Editing a nanobody against a VapC family toxin

The target was a type II toxin-antitoxin system VapC family toxin from Sphingomonadaceae: MILVDTNVWSELARPEPAKAVLDWEAAQSPWLWLSTVVLAEWRAGAALMPQGDAREVLTRIIETVALAYQDRLLPFDEPCSRFYGLVLAEARAAGKPIQTADAMIAATARAHGMKVATRNANDFAGAGVELIDPWNP

The starting nanobody was: QVQLQESGGGLVQAGGSLRLSCAASGITFSNAYLAWYRQTPGKQRERIAIIMFFGSTNYVDSVKGRFTISRDDAKNTMYLQMNSLIPEDTAVYYCNLRRNKPGERYDFWGRGTQVTVSS

Structure prediction before any mutation:
């Protein structure tokens, strides 16, 4: 089971996603999960765009994906909050700073025994999660 | 029972155009990954175009710019517009549907339609 980071969803939503990422997703699709933290980041990214066609298209894509993944949508809930503390403590002990949203995503993955798919493994360094790079699987 | 039915194949002169259709029954395209494959005798079946349920597409280099995949989920039908056809496009063309469900992978295939491009 794989929790998918925001940058992977953003690539898949491009008009022509990288072939490696699209092929990876097509192979793994039954085992992919969406985080409410990821969804929040993605929605925020769209909301911060200037008004226009690009924002409207992205918003529609995000909401289509959210509906399609409603049975595989993981909230940041009470069990996740316990792992959040562990993620921060372990990352600090390793001398590897982690952004709040990435720590919450890692905590969600750990609470459910999931891997994290991301373009940037360094964002999750020291978070105690197994990482997959869809660009180089 | 799920069925995928291709149509629109046939004989066409080089430089011509064809539009293939794939209609589904017994399943909806909702959350489905749709693709066109083709196969020539003695070769493995090749995916030439894919369309995601949210509209993103990808093509193999040999058809990029000439072929366009599209979907109409309300009609439960996928299309392949093939322009500037060349004899090397001669193949049996298959539609493919994959379901996006937790822990399940189902591939459904059409029976195929012959496309023949004459010089």
């Amino acid at each position: 089971m794989i929790l998918v980071d925001t940058n992977v969803w953003s690539e898949l939503a491009r008009p022509e996603p990288a072939k490696a990422v699209l092929d990876w997703e097509a192979a793994q699709s039954p085992w992919l999960w969406l985080s409410t933290v990821v969804l929040a980041e993605w929605r925020a990214g769209a909301a911060l765009m200037p008004q226009g066609d690009a924002r409207e298209v992205l918003t529609r894509i995000i909401e289509t994906v959210a509906l399609a993944y409603q049975d595989r949508l993981l909230p940041f809930d009470e069990p996740c909050s316990r792992f959040y503390g562990l993620v921060l403590a372990e990352a600090r002990a390793a001398g590897k700073p982690i952004q709040t949203a990435d720590a919450m995503i890692a905590a969600t993955a750990r609470a459910h025994g999931m891997k994290v798919a991301t373009r940037n493994a360094n964002d999750f360094a020291g978070a105690g999660v197994e990482l997959i790079d869809p660009w180089n699987p | 029972q799920v069925q995928l039915q291709e149509s629109g194949g046939g004989l066409v002169q080089a430089g011509g155009s064809l539009r293939l259709s794939c209609a589904a029954s017994g399943i909806t395209f909702s959350n489905a990954y749709l693709a066109w494959y083709r196969q020539t005798p003695g070769k493995q079946r090749e995916r030439i175009a894919i369309i995601m349920f949210f509209g993103s597409t990808n093509y193999v280099d040999s058809v990029k710019g000439r072929f366009t995949i599209s979907r109409d989920d309300a009609k439960n039908t996928m299309y392949l517009q093939m322009n500037s056809l060349i004899p090397e496009d001669t193949a049996v063309y298959y539609c493919n549907l994959r379901r996006n469900k937790p822990g399940e992978r189902y591939d459904f295939w059409g029976r195929g339609t012959q496309v023949t491009v004459s010089s």

The site spanned the target's helices and loops from L12 to W31 and from V57 to R72. The nanobody covered it mainly with its three CDR loops, numbered here sequentially along the chain. All structures and outcomes were computed, and no affinity was measured. Each step edited the reference, meaning the best design up to that point.

Step 1. We begin in CDR2 with I50T, at an isoleucine that rested against target L22. Adding this edit was predicted to make binding weaker. The model could not place the variant reliably, perhaps because the smaller, more polar threonine covered the leucine poorly.

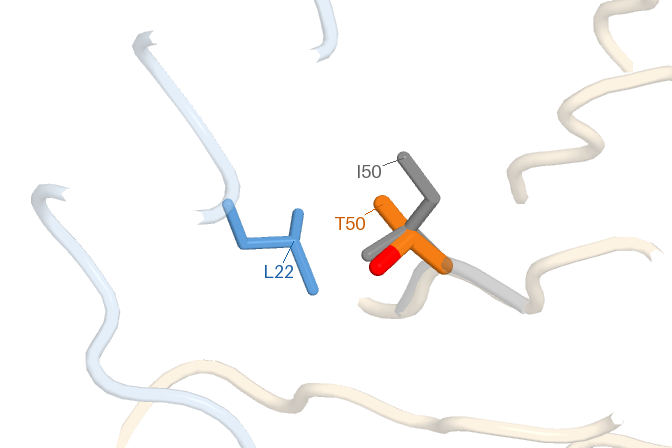
I50T is overlaid on the earlier pose beside target L22, with the old side chain gray, the new one orange and target residues blue. In every panel, a dashed line is a polar contact in that particular model; the text counts only contacts that most of the models share.

Step 2. Next came F53I, where the CDR2 phenylalanine lay across target T64, V65, A68 and Y69. Predicted affinity went down, and no dependable pose emerged. Isoleucine is also hydrophobic, so this helical surface probably needed the breadth of a flat ring.

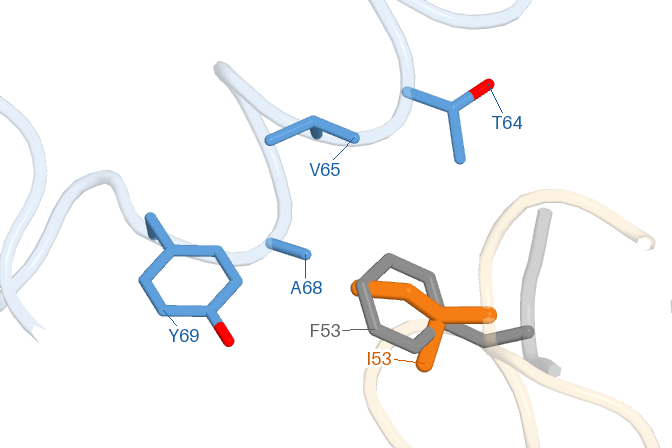
F53I is shown with target T64, V65, A68 and Y69.

Step 3. Two edits came together in N58Y+K101R. In CDR2, N58 hydrogen-bonded to the backbone of target P17 and touched L22, while K101 in CDR3 only grazed target P30 and R72. The computed verdict was destabilizing for binding, with the pose left uncertain. Tyrosine may have been too bulky to replace asparagine's backbone bond, but the pair could not separate the two effects.

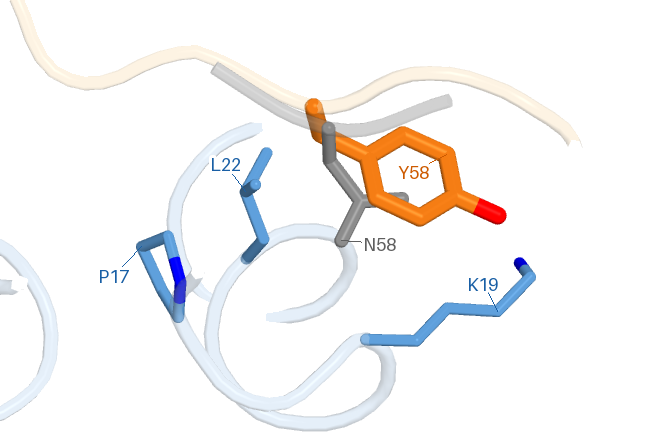
N58Y is shown with target P17, K19 and L22.

Step 4. In N31I+F54I, the CDR1 asparagine had touched target A68, and the CDR2 phenylalanine had nestled among target L12, A13, I61, T64 and V65. The affinity prediction pointed down, and the model found no convincing arrangement. Losing the ring from that largely nonpolar patch was a plausible cause, though N31I may have contributed.

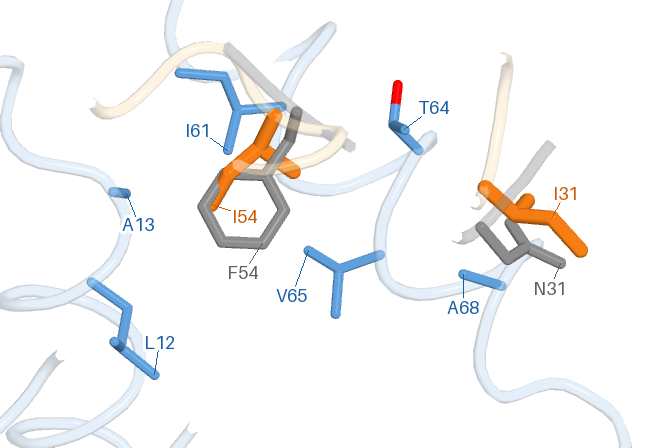
N31I+F54I is shown with target L12, A13, I61, T64, V65 and A68.

Step 5. F54Y+R98K added a hydroxyl to the same ring and replaced a CDR3 arginine that bonded to the backbone of target A26. These edits were expected to leave binding about the same, so the reference stayed. Y54 kept target L12 and V65 and gained a hydrogen bond to E25, while K98 held no lasting contact. Binder N100 also shifted toward target S29 and P30. A gain and a loss may have cancelled.

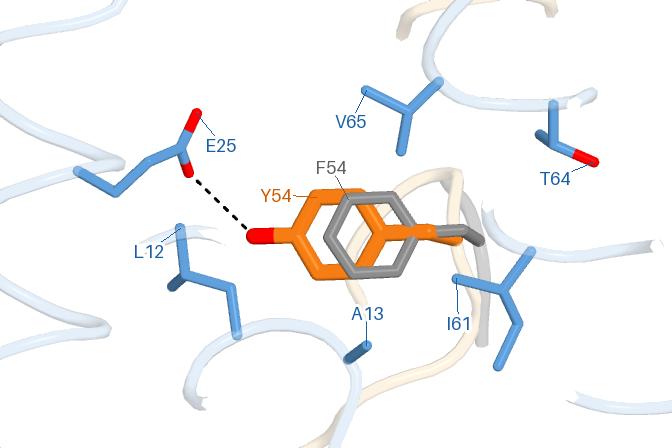
F54Y is shown with target L12, A13, E25, I61, T64 and V65.

Step 6. Y33F+P102G changed a CDR1 tyrosine that hydrogen-bonded to target E25 and lay against E25 and S29, along with a CDR3 proline that met target R72. Predicted affinity fell, and the binder's placement became unreliable. Either the missing hydroxyl or a floppier CDR3 could have been responsible.

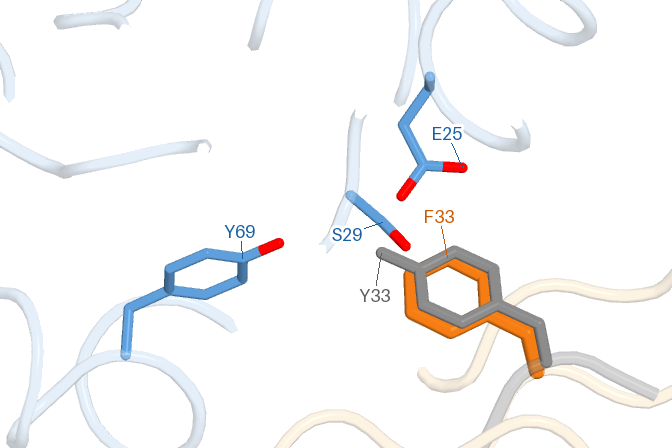
Y33F is shown with target E25, S29 and Y69.

Step 7. F54V, on its own, replaced the ring lying between target L12, A13, I61, T64 and V65. The model judged it destabilizing for binding and gave no trustworthy pose. Valine was probably too short to span the patch, which fit the isoleucine result in step 4.

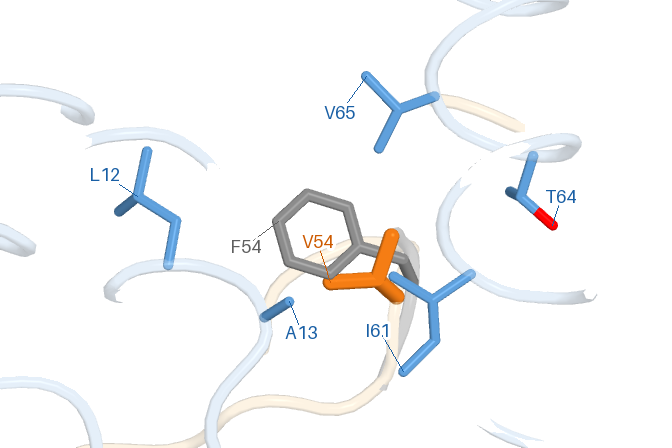
F54V is shown with target L12, A13, I61, T64 and V65.

Step 8. Y33G removed the whole side chain that met target E25 and S29. Computed affinity dropped, and the complex was poorly defined. Glycine offers neither a ring nor a hydroxyl, so lost packing and lost hydrogen bonding could both have mattered.

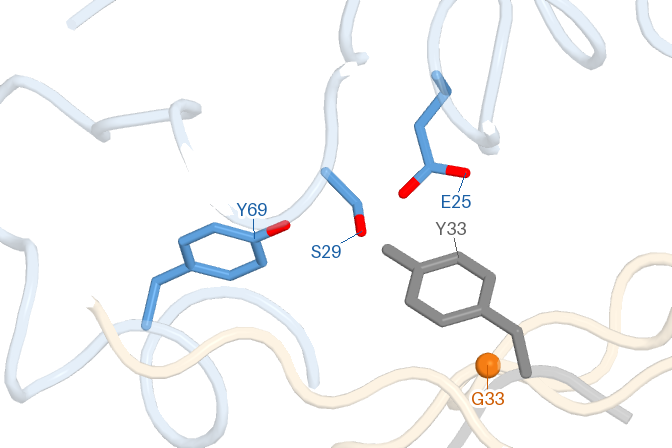
Y33G is shown with target E25, S29 and Y69.

Step 9. In CDR3, N100M replaced an asparagine that leaned on target Y69 and hydrogen-bonded to R72 through both side chain and backbone. This edit was predicted to weaken binding. No firm pose came back, and a longer, nonpolar side chain seemed a poor match for a spot offering polar partners.

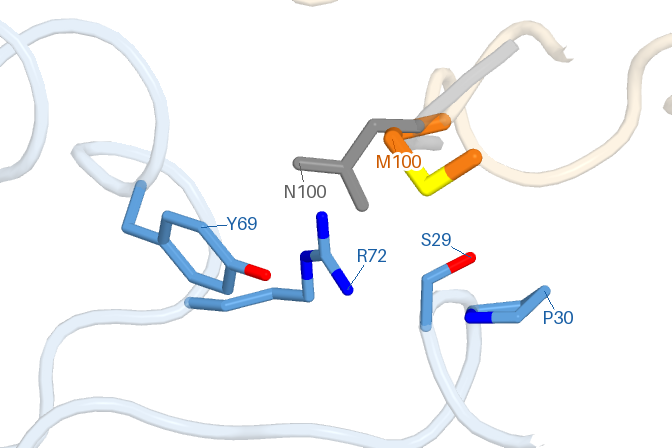
N100M is overlaid on the earlier pose with target S29, P30, Y69 and R72.

Step 10. F54Y+S56R combined two CDR2 edits. F54 occupied the target patch around L12 and V65, and S56 bonded to the backbone of target L12 and R14 while touching P17. Predicted affinity went up, and this variant became the reference. Y54 retained most of the ring's packing and bonded to target E25. R56 bonded to the backbone of target A13 and R14, and lay along those residues, P15 and I61. The gains apparently outweighed the backbone bonds lost by binder T57 and G103, though neither edit could take the credit alone.

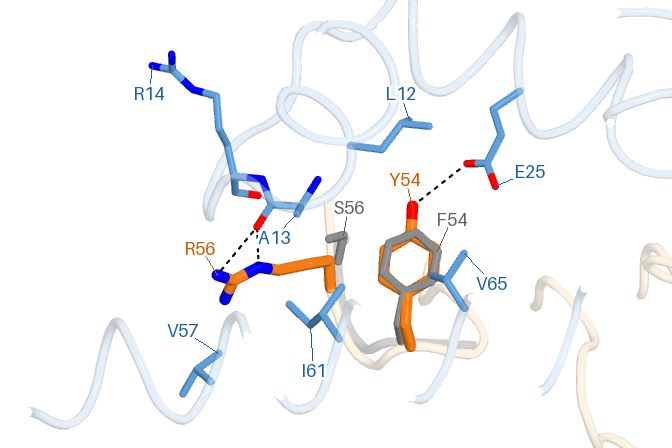
F54Y+S56R is shown with target L12, A13, R14, E25, V57, I61 and V65.

Step 11. R56F exchanged that arginine, with its bonds to target A13 and R14, for an aromatic ring. The prediction was strongly destabilizing for binding, and the model could not settle on a pose. Unlike serine or arginine, phenylalanine has no side-chain hydrogen-bond donor, which this stretch of target backbone likely required.

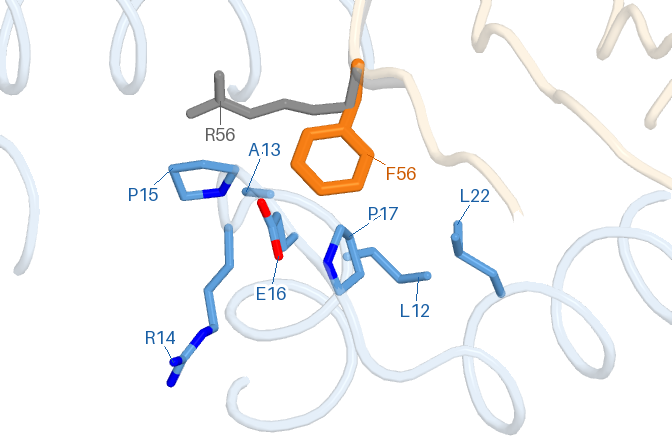
R56F is overlaid on the earlier pose with target L12, A13, R14, P15, E16, P17 and L22.

Step 12. N100D put a negative charge where the reference's asparagine hydrogen-bonded to target Y69 and R72. The affinity forecast rose, and the edit was carried forward. D100 formed no salt bridge with R72, instead bonding to target S29 and resting against P30. Elsewhere, binder N58 gained a bond to target K19, and binder R47 no longer sat near that like charge, although Y54 lost touch with target I61 and T64. A short hydrogen-bond acceptor may have helped the whole binder seat better.

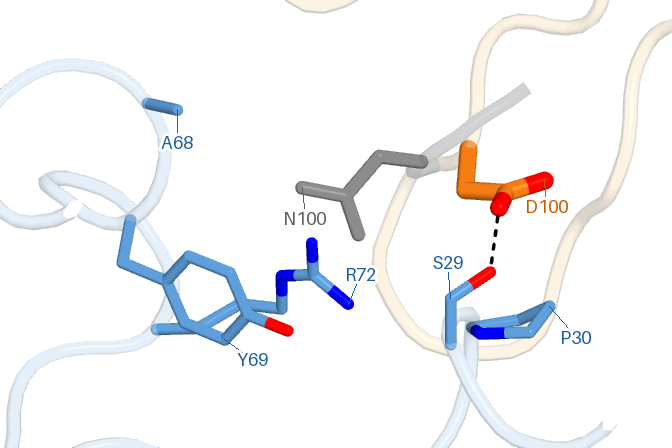
N100D is shown with target S29, P30, A68, Y69 and R72.

Step 13. Y33N+R56S shortened both the tyrosine bonded to target E25 and the arginine bonded to the backbone of target A13 and R14. Together they were predicted to make binding much weaker. S56 kept those backbone bonds, but N33 scarcely reached E25, and binder Y54 lost its bond there too. Losing hold of this glutamate was the likeliest explanation, although the two edits were not separated.

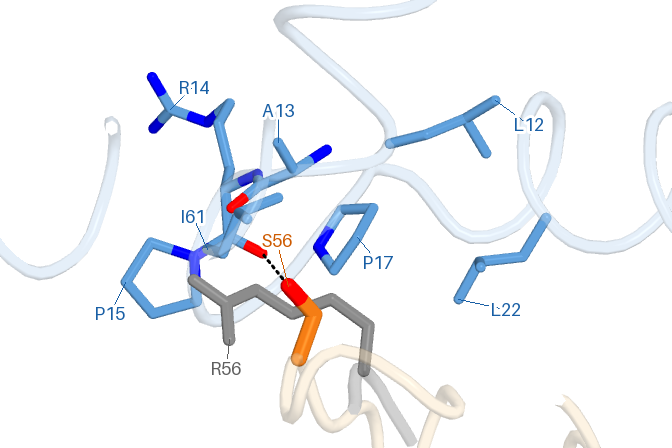
R56S is shown with target L12, A13, R14, P15, P17, L22 and I61.

Step 14. Y54F removed just the hydroxyl from a ring that touched target L12, E25 and V65 and hydrogen-bonded to E25. Predicted affinity fell sharply, with no credible pose. The starting design had accommodated phenylalanine, but this reference appeared to depend on the bond to E25.

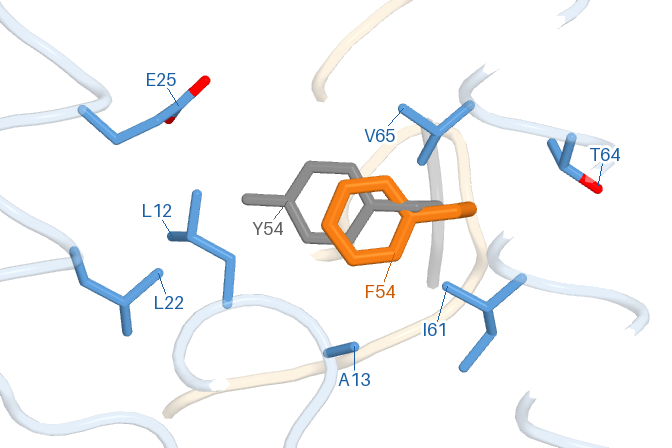
Y54F is shown with target L12, A13, L22, E25, I61, T64 and V65.

Step 15. K101R, now alone, replaced a CDR3 lysine that only brushed target P30. The computed verdict was stabilizing for binding, and the edit was kept. Arginine made equally little contact, so the contacts did not explain the gain. The result cast suspicion on N58Y in step 3, though the background had changed.

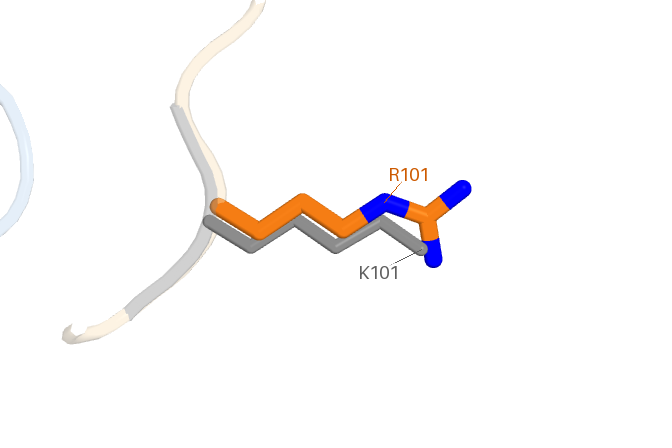
K101R is shown with no target residue close enough to be drawn.

The best design carried F54Y+S56R+N100D+K101R, had a confidently modelled interface and was predicted to bind far better than the start: QVQLQESGGGLVQAGGSLRLSCAASGITFSNAYLAWYRQTPGKQRERIAIIMFYGRTNYVDSVKGRFTISRDDAKNTMYLQMNSLIPEDTAVYYCNLRRDRPGERYDFWGRGTQVTVSS

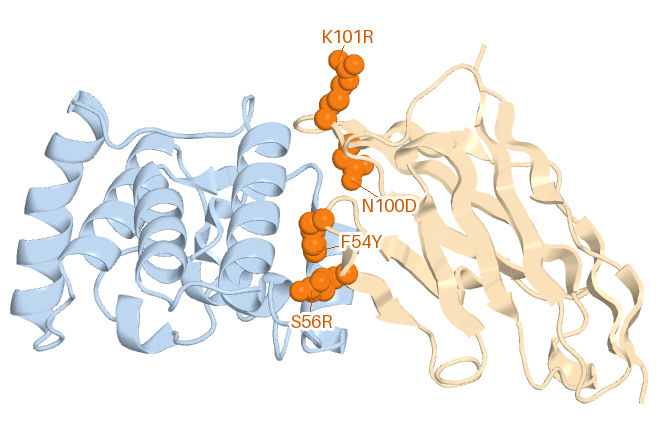
The final complex is shown with the target pale blue, the binder pale orange and the changed side chains as orange spheres.

So what did this target want? The predictions favored aromatic rings at binder positions 53 and 54, covering the helical surface around target V65, and tyrosines at 33 and 54, both bonding to target E25. They favored a hydrogen-bond donor at 56, arginine in the best design, facing the backbone of target A13 and R14. In CDR3 they preferred aspartate at 100, beside target S29 and P30, and arginine at 101 for reasons that stayed unclear. Binder I50 was worth keeping, as were N58 and R98 on less direct evidence.

The predictions argued against smaller aliphatic residues in place of the CDR2 rings, nonpolar side chains at 56 or 100, and trimming either tyrosine that reached target E25.